Mutating a nanobody against a DUF7718 domain protein

The nanobody covered a surface where strands near the target's N-terminus, a neighbouring loop and a helical stretch came together. On this target, a DUF7718 domain-containing protein from Natrialbaceae, the surface mixed aromatic and aliphatic side chains with charged ones. All structures and binding effects described here were inferred by computation, not observed in experiments.

Target sequence: MKRSFELSEYAGRPYHLVIRGEPDLTDPDEFAVTVYYNDPERGSSIPVARIDTDHGQSHLDKLFLEDAPKEWMDIDLWDAVDYLIDHHPEYARKHRDLTER

Starting nanobody sequence: QVQLQESGGGLVQAGGSLRLSCAASGRNFLIPLFGWYRQAPGKERELVATISIGGGSTYADSVRGRFTIARDNAKNTVYLQMNSLNPEDTAVYYCNAFILDLDTGDFNGYWGQGTQVTVSS

Computed backbone of the complex, before any changes:
Amino acid sequence: MKRSFELSEYAGRPYHLVIRGEPDLTDPDEFAVTVYYNDPERGSSIPVARIDTDHGQSHLDKLFLEDAPKEWMDIDLWDAVDYLIDHHPEYARKHRDLTER
Amino acid sequence: QVQLQESGGGLVQAGGSLRLSCAASGRNFLIPLFGWYRQAPGKERELVATISIGGGSTYADSVRGRFTIARDNAKNTVYLQMNSLNPEDTAVYYCNAFILDLDTGDFNGYWGQGTQVTVSS
Repeated sequence: MKRSFELSEYAGRPYHLVIRGEPDLTDPDEFAVTVYYNDPERGSSIPVARIDTDHGQSHLDKLFLEDAPKEWMDIDLWDAVDYLIDHHPEYARKHRDLTER
Repeated sequence: QVQLQESGGGLVQAGGSLRLSCAASGRNFLIPLFGWYRQAPGKERELVATISIGGGSTYADSVRGRFTIARDNAKNTVYLQMNSLNPEDTAVYYCNAFILDLDTGDFNGYWGQGTQVTVSS
């Protein structure tokens, strides 16, 4: 099951959050939560950060950084959503600073 | 089956405050995300604020610092405290909720009927 939501606009970029859970969202065995923005010049969605359960444990990927290591977490789906909503403005700012110096 | 009921709109002078409420009623559900949207005449509906079940929140740039979104999870109710209102805030305000049906596993978005906010100069 997959759903996307608007979050905010930072420096002209509208950020979104997408949630995926299997088999559904009530008590998923596996999930992913991703913050992204749409780049109209590239015609693609650009992920900024993700929390997912790949590799058997929840972890944060700071995709706005080159080669960032996984940050392992003990977090469920809705806490992951809350975490990314809270932290996405910081991630958006840092990403913008790295790409627009 | 799940219903959203907004309240708290009205007419207010510029510089004033209003507090909107939206209560969800129904059976056996969870609301991971609440939001407030608004639509002024001749404009598209725009996001005002969102709040997750854990309290994480975001705001549109035009309202940041003036509006505060909050929720009471025990009452399945979301609030929007609107301070320092100006005439450009005049709009119909809509409650939005993404609701997880705990019986079926369905996860869908729902909208309230809207409440008018009018800010006079």

Residues are numbered sequentially along each chain, not by an antibody scheme. In the starting model, the binder's CDR1 loop lay against target Phe5 and Trp78, CDR2 reached Leu7, Asp82 and His88, and CDR3 met the N-terminal residues, Leu25, Thr26 and Trp78. Binder framework residues Tyr37 and Leu47 touched target Glu6. Each candidate was built on the best design so far and compared with it.

The first candidate changed two CDR3 residues, Phe98 to Leu and Phe107 to Tyr, and ranked far worse in silico. Both original rings had rested on target Phe5. Phe107 had also touched the target's Met1, Arg3, Leu25 and Trp78, with a backbone hydrogen bond to Arg3. The candidate could not be docked reliably, so its contacts were unknown and neither mutation could be singled out.

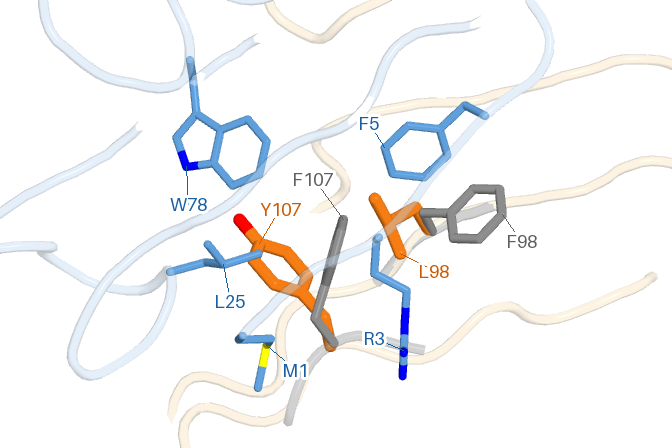
Phe98 to Leu and Phe107 to Tyr, overlaid on the earlier pose near target Arg3, Phe5 and Trp78, with old side chains gray, new ones orange and target residues blue. Each close-up shows one of several predicted models, with close polar atoms joined by dashes; the text follows the consensus of the predictions, so the two can differ.

Thr58 to Phe in CDR2, paired with Leu100 to Trp in CDR3, gave a much poorer predicted binder. Thr58 had hydrogen-bonded to the backbone of target Leu7 and leaned on His88, while Leu100 had lain against the target loop at Leu25 and Thr26. No trustworthy complex emerged. Either large ring might have crowded its site, and phenylalanine also lacked threonine's hydroxyl.

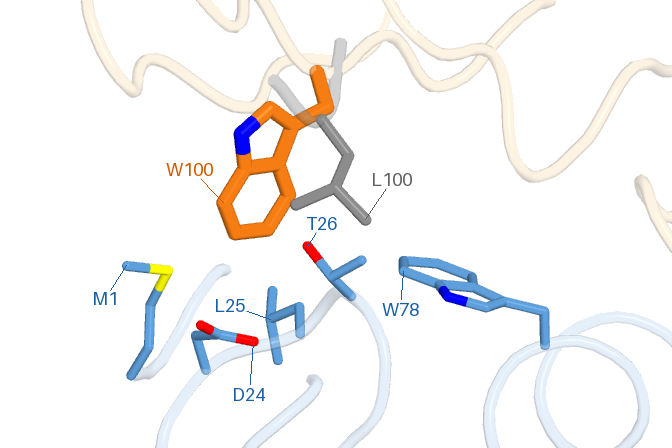
Leu100 to Trp beside target Leu25, Thr26 and Trp78.

With Ile53 to Arg and Thr58 to Ser, both in CDR2, predicted affinity was higher. Ile53 had only grazed target Trp78, whereas arginine hydrogen-bonded to that residue's backbone and formed salt bridges with Asp79 and Asp82. Ser58 gave up threonine's contacts and only brushed target Leu7 and Ser8. Elsewhere, binder Leu30, Leu33 and Leu47 gained packing on Trp78, Ile85 and Ser8 respectively, while Ser52 and Gly55 let go of Asp82. A positive side chain facing an acidic helix was a plausible cause of the gain, though neither mutation was tried alone. Both were carried forward.

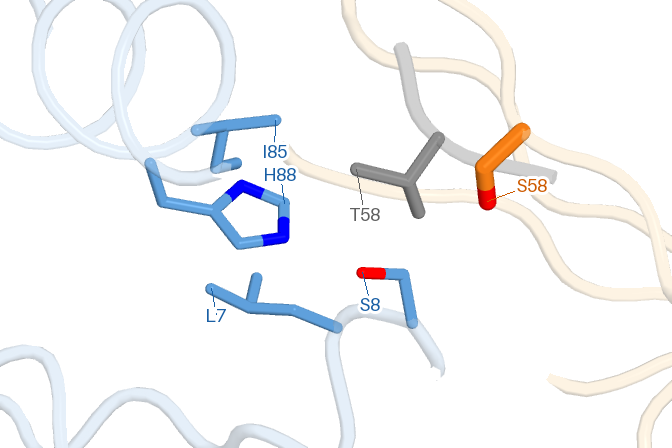
Thr58 to Ser near target Leu7, Ser8 and His88.

Phe107 to Tyr, on its own, underperformed in silico. The phenylalanine had nestled among target Arg3, Ile19, Leu25 and Trp78. Tyrosine kept only the packing against Arg3 and lost the backbone hydrogen bond to it. Its added hydroxyl may have been hard to fit into this largely nonpolar pocket.

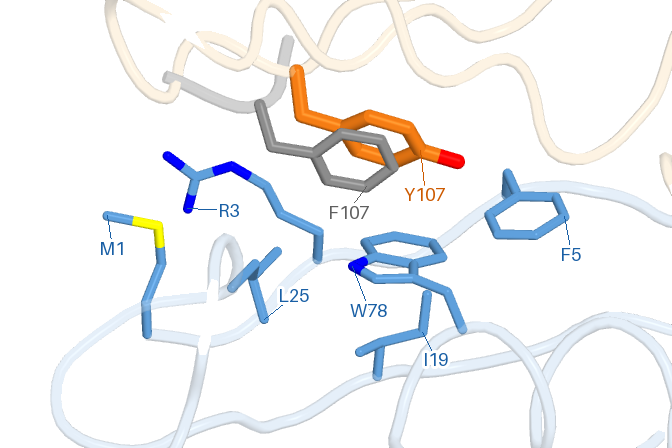
Phe107 to Tyr among target Arg3, Ile19, Leu25 and Trp78.

A candidate carrying Leu30 to Ile in CDR1 and Arg53 to Glu in CDR2 ranked far worse. Leu30 had touched target Trp78, and Arg53 had paired with Asp79 and Asp82. The new complex was too uncertain to interpret. Glutamate would be expected to repel those aspartates, although the reshaped side chain at position 30 could also have contributed.

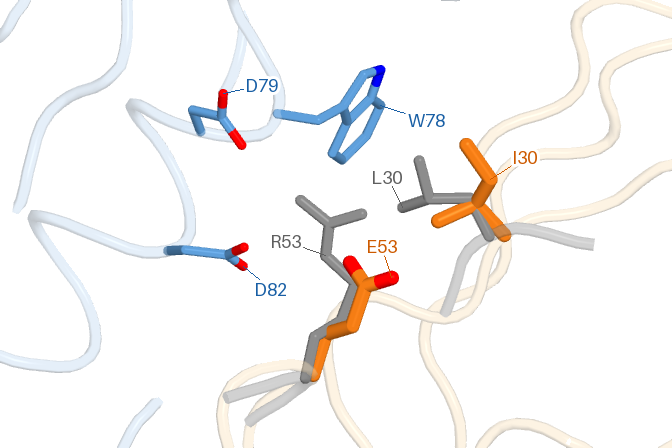
Leu30 to Ile and Arg53 to Glu, overlaid on the earlier pose by target Trp78, Asp79 and Asp82.

Gly56 to Thr in CDR2 left predicted affinity about the same. Glycine had scarcely reached target Asp86, while threonine packed against it and formed a hydrogen bond. An exposed hydrogen bond largely replaces one made with water, which may be why it brought no clear benefit here. The mutation was not kept.

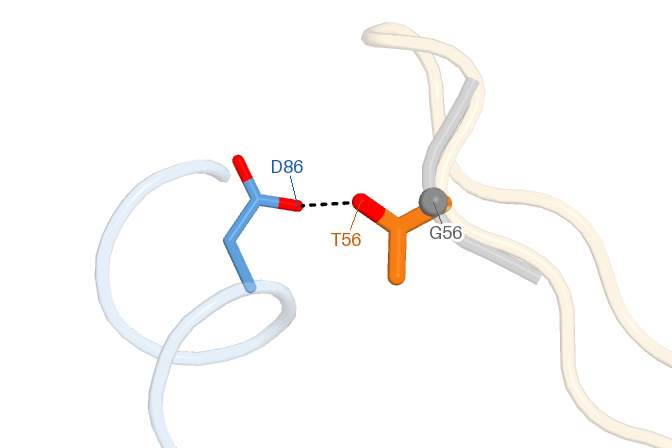
Gly56 to Thr next to target Asp86.

The ranking also barely moved with Gly105 to Arg in CDR3. Where glycine had skimmed target Met1 and Thr26, arginine lay against Asp24 and Thr26 and made salt bridges with Asp24 and Asp27. Binder Ser52 regained Asp82 and Leu47 gained Leu7, but Leu30 lost Trp78, and both Leu33 and Ser52 lost Ile85. The gains and losses may have cancelled, and glycine stayed.

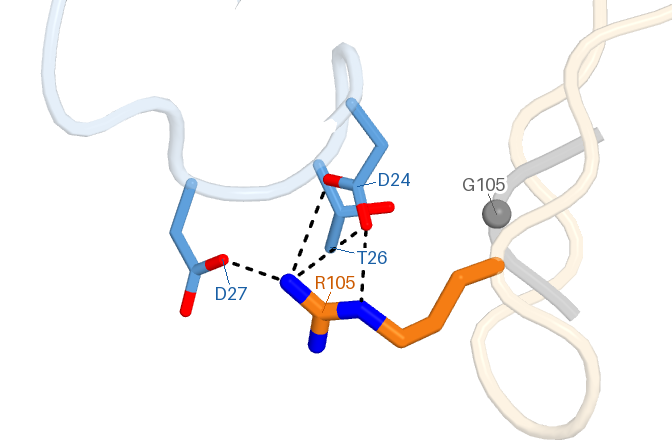
Gly105 to Arg beside target Asp24, Thr26 and Asp27.

Combining Ser52 to Asp in CDR2 with Phe107 to Asp in CDR3 made predicted affinity much lower. Ser52 had been touching target Ile85 and hydrogen-bonding to Asp86, and Phe107 had filled its pocket. No dependable binding mode was found. One new carboxylate would have faced an acidic helix and the other mostly nonpolar neighbours, so either could have been responsible.

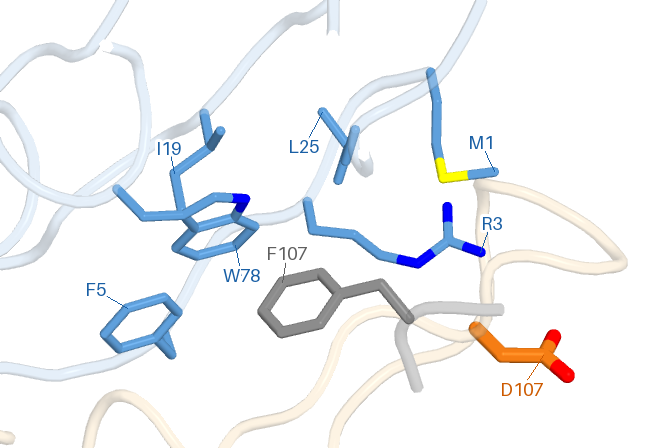
Phe107 to Asp, overlaid on the earlier pose among target Arg3, Phe5, Ile19, Leu25 and Trp78.

Phe98 to Gln in CDR3 outperformed the best design so far in silico. Glutamine packed against target Phe5 just as phenylalanine had, so the contacts did not explain the gain. The position evidently did not need an aromatic ring, and a slimmer, more flexible side chain may have fitted more easily. Gln98 was carried forward alongside Arg53 and Ser58.

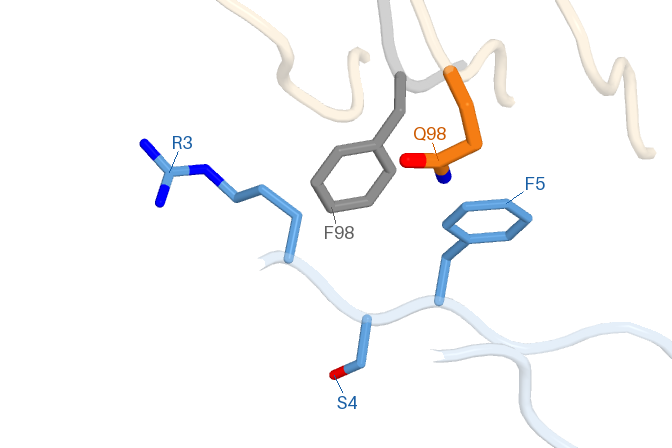
Phe98 to Gln near target Arg3, Ser4 and Phe5.

Phe107 to Tyr, now in the presence of Gln98, ranked far worse. This time tyrosine kept the backbone hydrogen bond to target Arg3 and most of the pocket, losing only Ile19. Binder Leu100 gained Leu25, but Leu33 came away from Leu7 and Ile85, and Tyr37 lost its hydrogen bond to Glu6. Accommodating the hydroxyl may have disturbed the wider interface. In both backgrounds, tyrosine failed to reach Ile19.

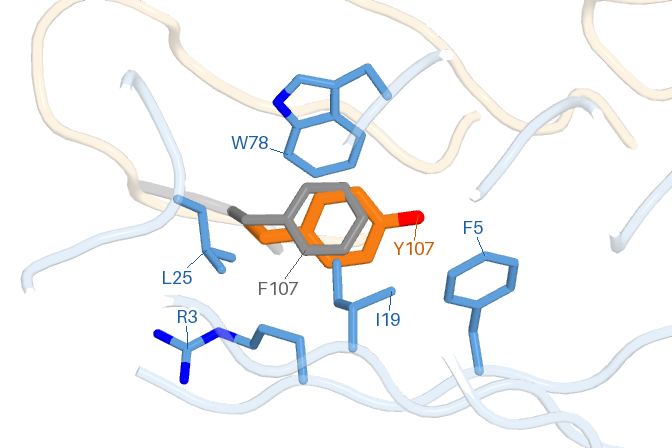
Phe107 to Tyr with target Arg3, Phe5, Ile19, Leu25 and Trp78.

Changing Pro32 to Ser in CDR1 produced a poorer predicted binder. Serine still touched target Trp78, and binder Leu100 picked up Leu25, so no lost contact accounted for the drop. Proline restricts the backbone and offers a compact nonpolar surface to an aromatic ring, and either property may have been missed.

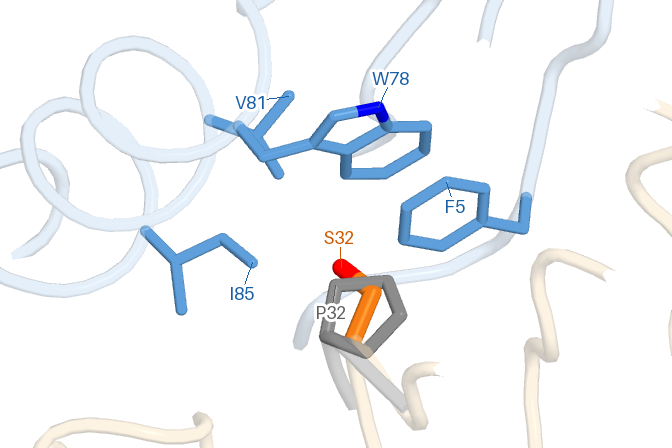
Pro32 to Ser near target Trp78, Val81 and Ile85.

Ser52 to Phe together with Gln98 to Asn underperformed by a wide margin in silico. Ser52 had contacted target Ile85 and Asp86, and Gln98 had rested on Phe5. The candidate's placement on the target was unreliable. Phenylalanine added bulk and removed a hydroxyl, while asparagine shortened the reach toward Phe5, and their effects could not be separated.

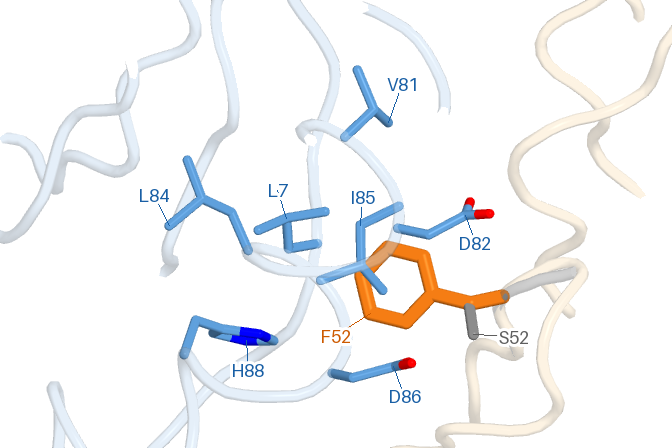
Ser52 to Phe, overlaid on the earlier pose near target Leu7, Asp82, Ile85 and Asp86.

Predicted affinity was much lower with Pro32 to Leu. Leucine retained the contact with target Trp78 and added Val81, and binder Asn108 gained a hydrogen bond to Arg3. However, Leu30 lost Trp78, and Arg53 lost both its hydrogen bond to the Trp78 backbone and its salt bridge with Asp79. Nonpolar character alone was apparently not enough to replace proline's shape.

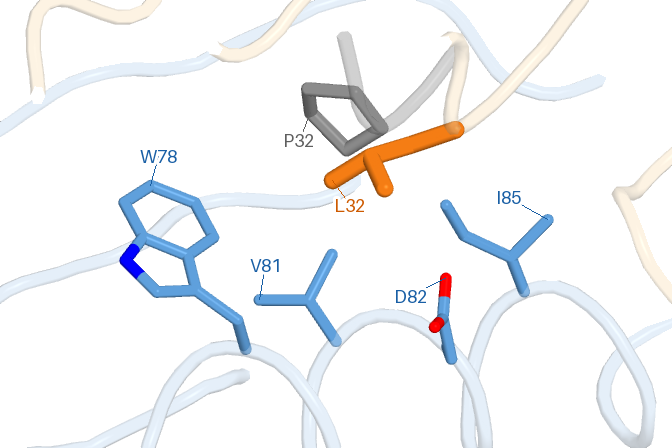
Pro32 to Leu beside target Trp78, Val81, Asp82 and Ile85.

Pro32 to Asn ranked far worse, and no credible complex showed what became of the contact with target Trp78. Small polar, larger polar and aliphatic replacements had now all fallen short, which suggested that proline's ring mattered, through close fit or by holding CDR1 in shape.

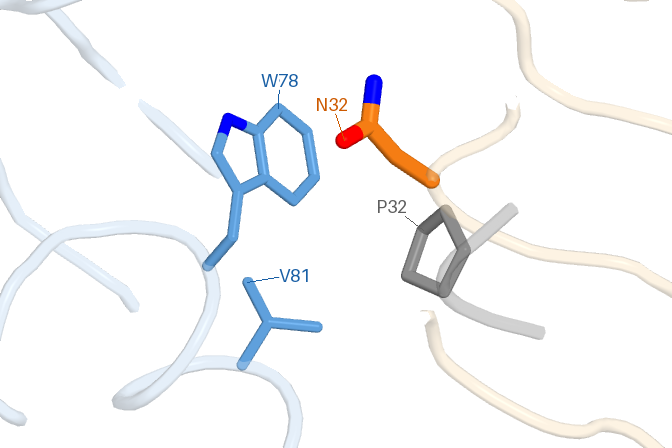
Pro32 to Asn near target Trp78 and Val81.

Gly56 to Thr with Ser58 to Thr, the latter restoring the starting residue, gave a better predicted binder. Thr56 again packed against target Asp86 and hydrogen-bonded to it. Thr58 settled on Ser8, where serine had only grazed Ser8, His88 and Pro89. Binder Pro32 gained Val81, while Arg53 kept its salt bridge with Asp82 but lost its other contacts. Thr56 alone had been neutral in an earlier background, so the gain could have come from Thr58, from the pair or from their combination with Gln98. Both threonines were carried forward.

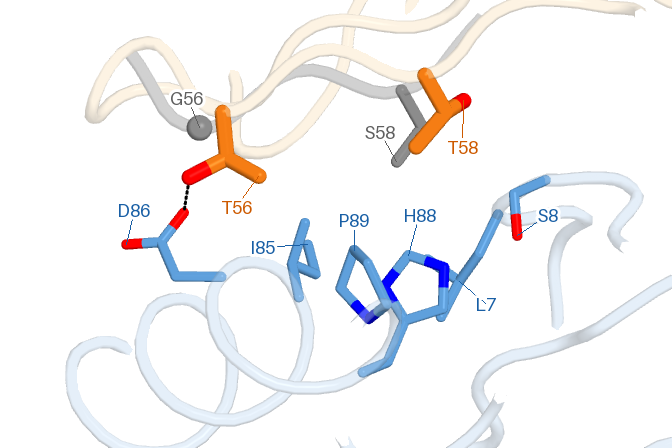
Gly56 to Thr and Ser58 to Thr near target Ser8, Asp86, His88 and Pro89.

Phe107 to Val was a far poorer predicted binder than the best design so far. Valine still touched target Arg3, Leu25 and Trp78, but lost Phe5, Ile19 and the backbone hydrogen bond to Arg3. Binder Pro32 also left Val81, and a new salt bridge from Asp106 to Arg3 did not compensate. Valine seemed too short for a pocket that phenylalanine had filled.

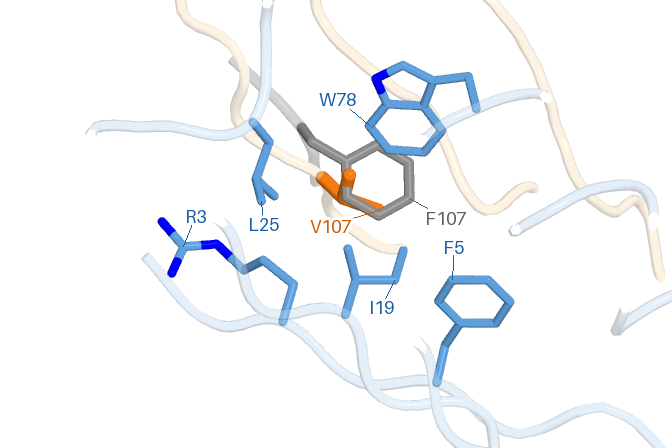
Phe107 to Val among target Arg3, Phe5, Ile19, Leu25 and Trp78.

A candidate with Leu33 to Met in CDR1 and Ser52 to Phe in CDR2 ranked worse. Leu33 had touched target Phe5, Leu7 and Ile85, but methionine kept only Phe5. Phe52 took up that same patch and gave up serine's hydrogen bond to Asp86. The binder shifted: Arg53 recovered Trp78 and Asp79, but Pro32 lost Val81, and Tyr37 and Leu47 lost Glu6. The new ring may have competed for the space leucine had used, though neither mutation was isolated.

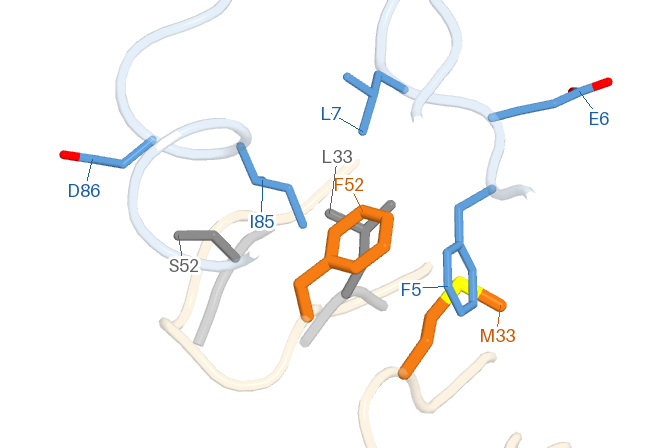
Leu33 to Met and Ser52 to Phe near target Phe5, Leu7, Ile85 and Asp86.

The best design overall differed from the start by Ile53 to Arg, Gly56 to Thr and Phe98 to Gln. It ranked far better in silico than the starting nanobody, and its interface was modelled with confidence.

Final nanobody sequence: QVQLQESGGGLVQAGGSLRLSCAASGRNFLIPLFGWYRQAPGKERELVATISRGGTSTYADSVRGRFTIARDNAKNTVYLQMNSLNPEDTAVYYCNAQILDLDTGDFNGYWGQGTQVTVSS

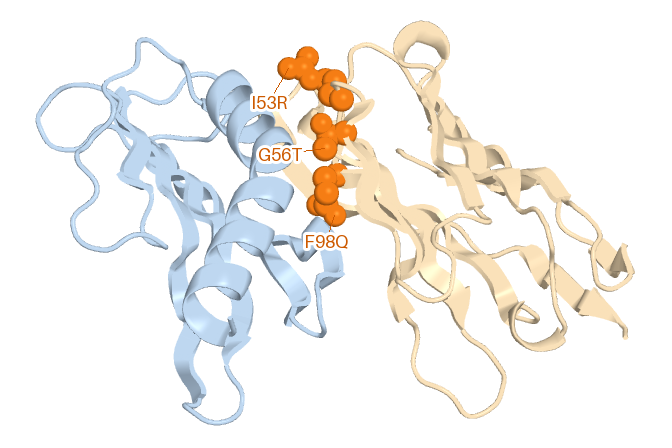
The whole final complex, with the target pale blue, the binder pale orange and side chains that differ from the start as orange spheres.

Against this target, the predictions favored a closely fitted nonpolar core. Binder Phe107 filled the pocket formed by target Arg3, Phe5, Ile19, Leu25 and Trp78, and Pro32 sat against Trp78 and Val81. Binder Leu30 and Leu100 also touched Trp78, while Leu33 spanned Phe5, Leu7 and Ile85. Next to target Phe5, glutamine was preferred to phenylalanine at position 98.

Around that core, the favored design met the acidic helix with a positive charge and small hydroxyl side chains: Arg53 for target Asp82, and Ser52 and Thr56 for Asp86. Along the target's strand, binder Tyr37, Leu47, Thr50 and Thr58 held the stretch from Glu6 to Ser8.

The clearest things to avoid were replacing Pro32 and giving position 107 a hydroxyl or a shorter side chain. Acidic residues at 52 or 53 and bulky rings at 52, 58 or 100 also appeared only in poorer predicted binders, though always with a second mutation. Extra polar contacts at the rim did not by themselves raise predicted affinity.